User: What chemical problem does this site on the GTP-dependent dephospho-CoA kinase from Methanonatronarchaeia pose for a minibinder?

Target sequence: MTYRLKKELRPKLKKPLGRLYEDGEKSVKEVLDEKGSSKLATVGDVTTHNLLKQDVNPDLAIVDGRVMRKEASEDIKKTIGSWEHSVIAVENPAGHITSELIDAVKEGLDSDSPTLISVDGEEDLAVLPVALYAPEGYIVLYGQPKEGLVSVRVDSDCKNKVKSFMNLMEEI

Starting binder: MVVERLLELLRYYGGLRDDQIYYKRNRVFKFYRENGLYKLAVARRGRRRRWRVVRAARTLEEFLAAVREVIEEAER

Predicted complex (target, then binder):
Amino acid sequence: MTYRLKKELRPKLKKPLGRLYEDGEKSVKEVLDEKGSSKLATVGDVTTHNLLKQDVNPDLAIVDGRVMRKEASEDIKKTIGSWEHSVIAVENPAGHITSELIDAVKEGLDSDSPTLISVDGEEDLAVLPVALYAPEGYIVLYGQPKEGLVSVRVDSDCKNKVKSFMNLMEEI
Amino acid sequence: MVVERLLELLRYYGGLRDDQIYYKRNRVFKFYRENGLYKLAVARRGRRRRWRVVRAARTLEEFLAAVREVIEEAER
């Protein structure tokens, strides 16, 4: 099943799914130290890069494929390369959650190996299937543009919010 | 454009240290090295994947050309 975001739902995406840490409030590592020992997913290139720069390796990272493109900065490419991981590639047009992305997310969450999902298109909505399908206790980090870092501890309340939002999306 | 991005990804990972997976519609593609060969295998998307090797090459560039051929044909 593929989901498409209706235009009227876009403002609802500005509400963070978890605690928002403003820029400079805390480092990624400080946020994780407060959350304890948990499995970790990151969504977004900047969030993933910042985590890896602080020597914290996620169990699942979902990134825009631009970080692997020829023109990407050498710093980003070197940082990703220092992390040992399996790769799953998918297409996900803007405003969509494709069935391919959902399957990739499920596979990455179930894998015993750290996994990078490379998205051709836009990856930001992937936070929804990650939170929906991750076991409770999982930590999901993602960037909120111009606002900061959001940290989500997956629990039943989080899953209910995500289910409710996705039920409002167009199924195609 | 999608194939170009896939080829860039495969080139970035050059050595194919771990298996690389690509989901496309009802198929899944696997890219890996075995016995000195770069290999492309295909399976149906789903729980019981039965991989079938459809291309192999000795160099990365020959392999990427083979991958392009297979992916473009699958998109027709």

Expert: The target presents an exposed strand edge, where greasy V87, I88 and V90 lie among acidic E84, E91, E100, D103 and E107. A binder has to cover nonpolar surface while accommodating those charges. The starting design pairs its first strand with that edge and lays its first helix alongside.

All structures and outcomes here are computed, with nothing measured. Residues cited below position 50 are the binder's, and the rest are the target's.

User: Does D18Q give better affinity than the starting design?

Expert: No, predicted affinity is about equal. Loop residue D18 sits near the target's like-charged E84, whereas glutamine rests on H85 and hydrogen-bonds to the S86 backbone. That apparently gains little, so the starting design remains the running best.

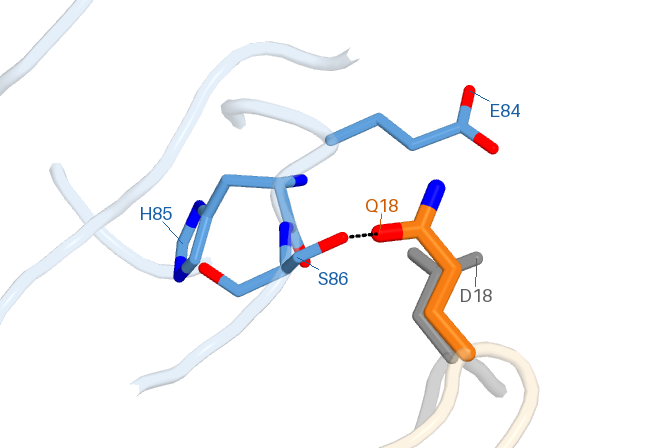
D18Q beside target E84, H85 and S86, with the old side chain gray, the new one orange and target residues blue. Dashes in these pictures mark polar contacts in a single prediction; the discussion ignores those that don't recur across predictions.

User: Does D19P/Y23F tend to improve or spoil binding?

Expert: It improves predicted binding and becomes the running best. On the strand, F23 gives up tyrosine's hydrogen bond to E107 but still nestles against I88, V90, E100, D103 and A104. Position 19 only grazes V87 either way, though proline may stiffen its loop. Neither replacement can be credited separately.

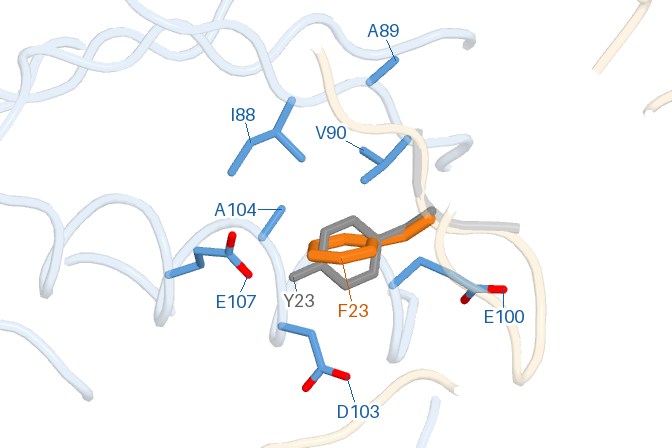
Y23F among target I88, V90, A104 and E107.

User: Rank F23N/R49K against the running best.

Expert: The running best is predicted to bind far more strongly. K49 preserves the loop's salt bridge to E107. N23 keeps its backbone bond to A89 but leaves I88, V90, D103 and A104, so lost ring packing is the likelier cause.

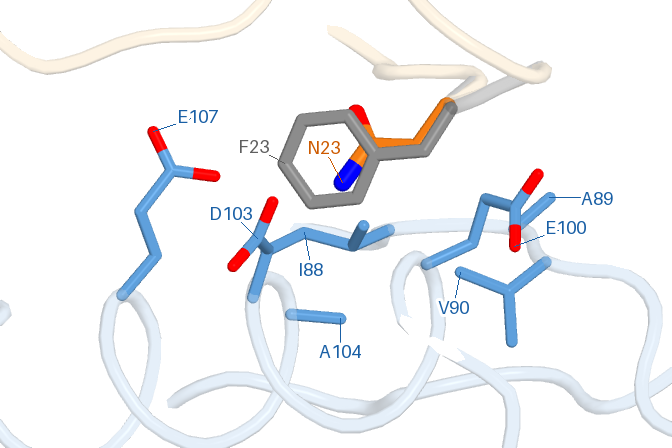
F23N with target I88, V90 and A104.

User: Which direction does binding move with F23H/R25D?

Expert: Downward in the prediction. Histidine hydrogen-bonds to E107 but loses I88 and A104. In the loop, D25 retains the backbone bond to E100 while putting a negative charge beside it, and R45 loses its salt bridge there. Either replacement could be responsible.

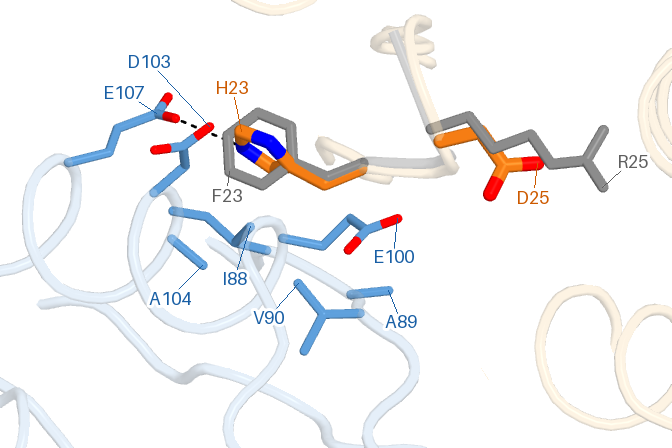
F23H/R25D near target I88, E100 and E107.

User: Evaluate the effect of Y22I/R45L on affinity.

Expert: Predicted affinity falls sharply. In the running best, strand residue Y22 lies on A89 and hydrogen-bonds to E91, while loop residue R45 pairs with E100 and D103. Aliphatic side chains cannot make those polar bonds, but the variant has no reliable placement to inspect.

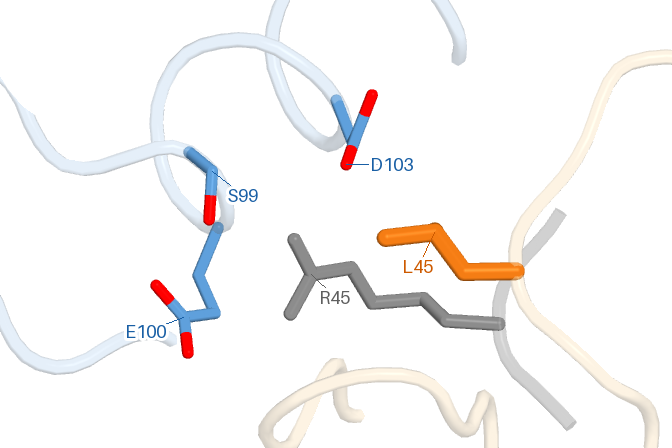
R45L with target S99, E100 and D103.

User: Does D18Q/R49P beat the running best?

Expert: No, computed affinity is about the same. Q18 hydrogen-bonds to S86, while proline forfeits the salt bridge to E107. That bridge may be dispensable, or the replacements may offset each other.

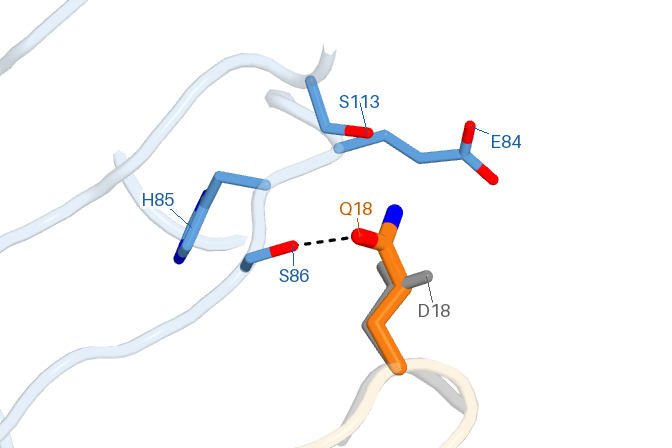
D18Q near target E84, H85 and S86.

User: Does R17E/F23N help or harm binding?

Expert: It greatly harms modelled binding. Reversing the charge at loop position 17 removes a salt bridge to E84, and N23 again leaves I88 and A104. The repeated drop with asparagine suggests that the ring matters, though neither round isolates it.

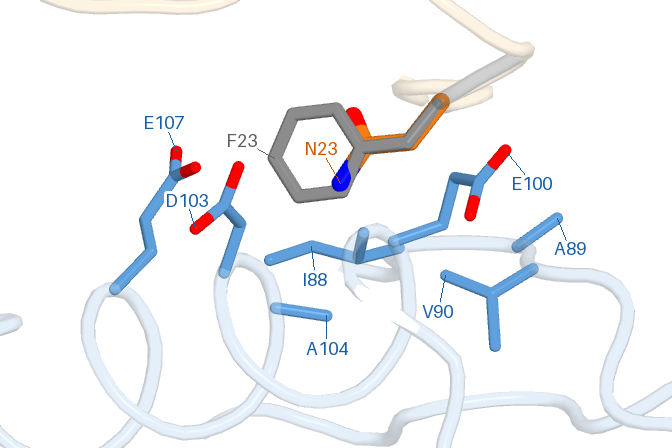
F23N beside target I88, V90 and E100.

User: Which binds more strongly, Y22E/R45I or the running best?

Expert: The running best, by a wide predicted margin. Glutamate would face acidic E91, and isoleucine cannot replace arginine's salt bridges. These are inferences, since the variant's position on the target is uncertain.

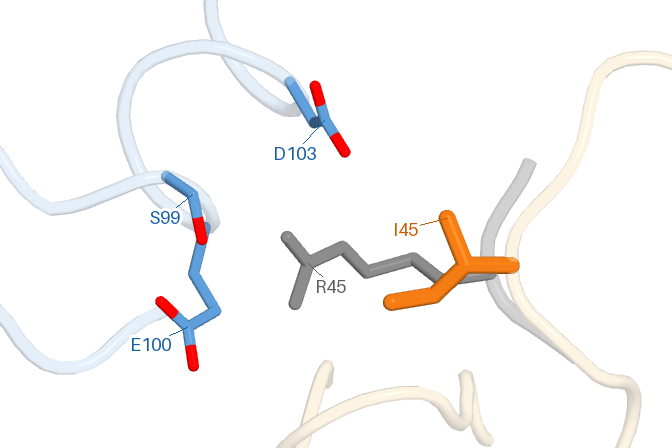
R45I near target S99, E100 and D103, with the variant laid onto the earlier design's pose.

User: Where does R17N/F23R take binding?

Expert: Steeply downward in the model, with no trustworthy docking. Asparagine removes the charge that pairs with E84. Arginine at 23 might suit the nearby acids, but probably covers I88 and V90 poorly.

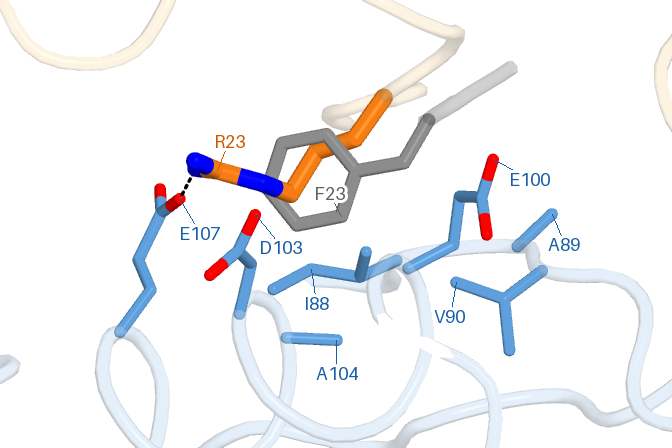
F23R with target I88, V90, D103 and E107.

User: What does Y12D/R25Y do to affinity?

Expert: Predicted affinity decreases greatly. Helix residue Y12 lies against M68 and K77 and hydrogen-bonds to the K77 backbone. Aspartate trades all that for contact with R69, including a salt bridge. Y25 keeps the backbone bond to E100, so the missing ring at 12 is the more visible suspect.

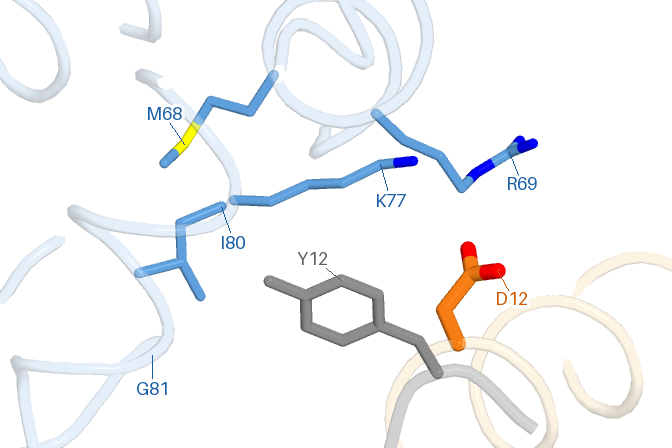
Y12D among target M68, R69 and K77.

User: Is affinity better with M1W/R45Q?

Expert: No, it is predicted to be far poorer. At the binder's N-terminus, tryptophan still touches E91 and D120 but lacks methionine's backbone bond to E91. Q45 retains only a hydrogen bond to D103. The lost salt bridges plausibly matter, though the tryptophan may contribute.

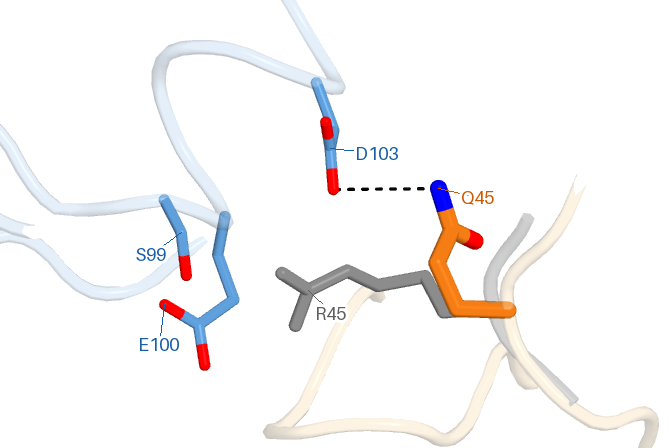
R45Q facing target S99, E100 and D103.

User: Does D18Q/K24R improve or spoil binding?

Expert: It improves computed binding, and both replacements carry forward. Q18 hydrogen-bonds to E84 and S86, and Y22 gains packing against E91. On the strand, R24 only brushes E91 and E100, where lysine has a salt bridge to E91. D18Q alone makes little difference in the first round, which points to K24R or the combination, but arginine's own contacts don't explain the gain.

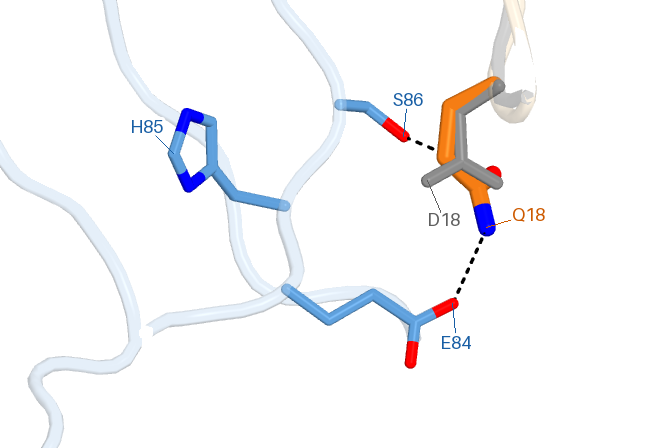
D18Q against target E84, H85 and S86.

User: Rank F23P against the running best.

Expert: The running best is far stronger in the prediction. Proline lacks a backbone NH, and the strand bond to A89 disappears. Position 23 now touches only I88 and E107, and the binder shifts. This lone replacement shows the position matters, probably through both ring and backbone.

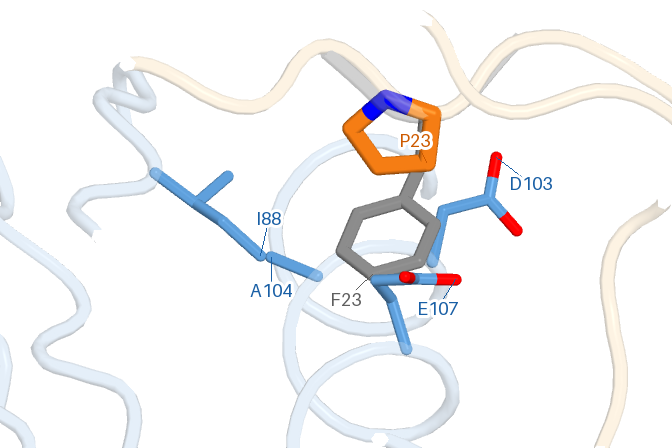
F23P near target I88 and E107, with the old binder laid onto the new pose.

User: Which way does binding go with R25H?

Expert: Predicted binding stays level, so R25 remains. Both residues reach E100 through the backbone, which may explain the tolerance.

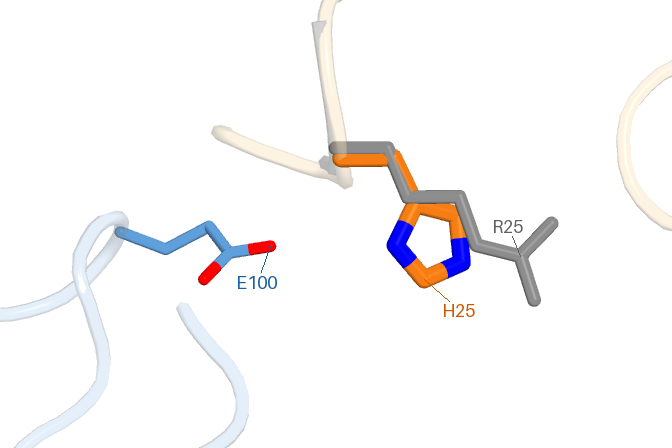
R25H beside target E100.

User: Evaluate Q18I/R49P.

Expert: Modelled affinity drops heavily. Isoleucine rests on E84, H85 and S86 without glutamine's hydrogen bonds, and P49 abandons E107. Since R49P is tolerated alongside Q18 earlier, a greasy residue on this polar patch looks the likelier problem, although the background differs.

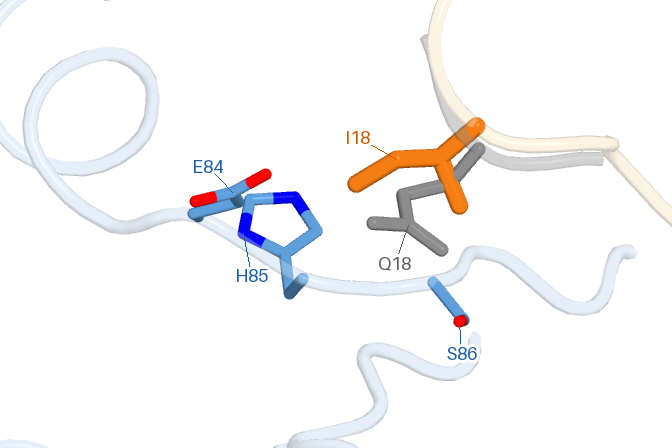
Q18I against target E84, H85 and S86.

User: Does I21W/R25N offer better affinity?

Expert: No, expected affinity is about equal, and neither is kept. W21 maintains the strand's backbone bonds to V87 and A89 and its packing on I88, while N25 still bonds to E100. The extra bulk seems to add nothing.

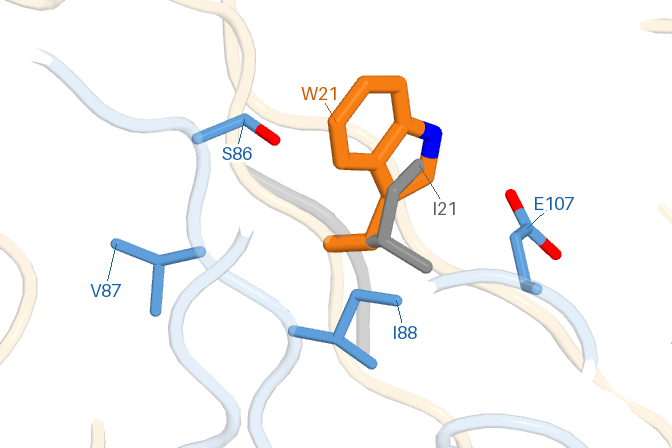
I21W near target V87 and I88.

User: Does Y22E/R45Y strengthen or weaken binding?

Expert: It weakens predicted binding severely, leaving no dependable pose. Glutamate again replaces the ring beside E91, and tyrosine offers E100 and D103 no positive charge. Their separate costs are unresolved.

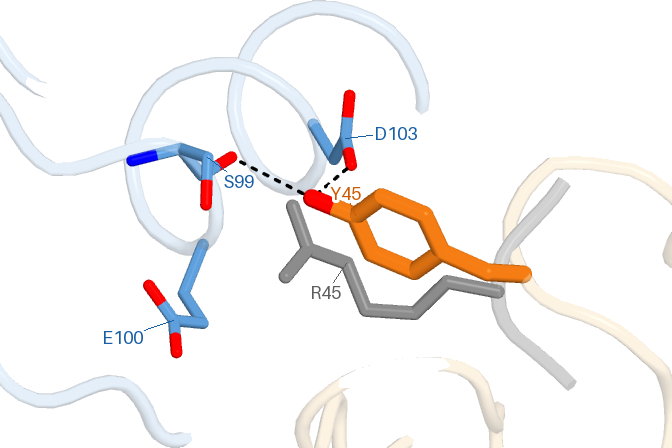
R45Y with target S99, E100 and D103.

User: How does Q20M rank against the running best?

Expert: The variant is predicted to be stronger and becomes the running best. Both side chains lie on V87 from the binder's strand. No new contact appears, but nonpolar methionine plausibly suits valine better than an amide does.

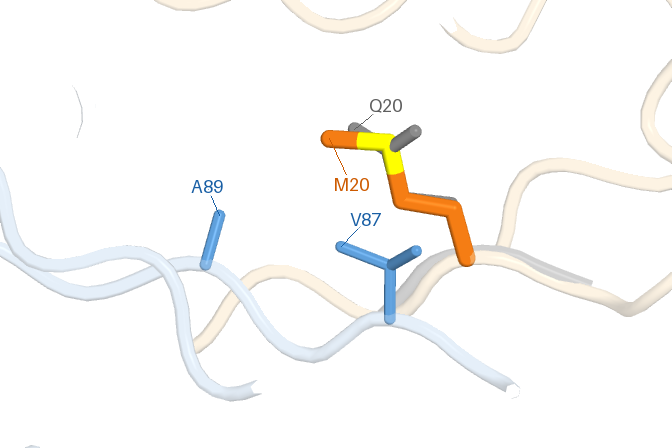
Q20M beside target V87 and A89.

User: Which design is best overall, and what does this target want?

Expert: The best carries D18Q/D19P/Q20M/Y23F/K24R. It is predicted to bind far better than the starting design, with a confidently modelled interface in which R24 forms a salt bridge to E91.

Final binder: MVVERLLELLRYYGGLRQPMIYFRRNRVFKFYRENGLYKLAVARRGRRRRWRVVRAARTLEEFLAAVREVIEEAER

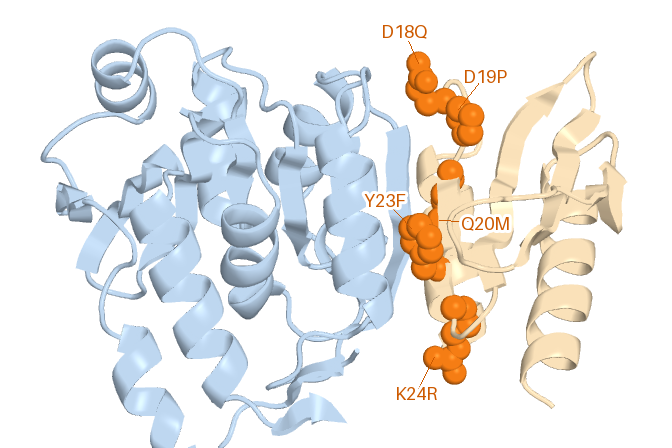
The whole final complex, with the target pale blue, the binder pale orange and side chains that differ from the start as orange spheres.

The predictions favor a binder strand whose positions 21 and 23 pair with the target's V87 and A89 backbone, with phenylalanine at 23 covering I88, V90 and A104 and methionine at 20 on V87. Around that core, they favor arginine at 45 for E100 and D103, tyrosine at 22 by E91, tyrosine at 12 against M68 and K77, and glutamine at 18 with arginine at 24. Those surrounding preferences rest on paired replacements and are less certain.

Position 21 accepts a larger hydrophobe, and 25 accepts histidine or asparagine. The predictions argue against proline or strongly polar residues at 23, and more tentatively against removing the charge at 45, placing acids at 12, 22 or 25, or making 18 greasy.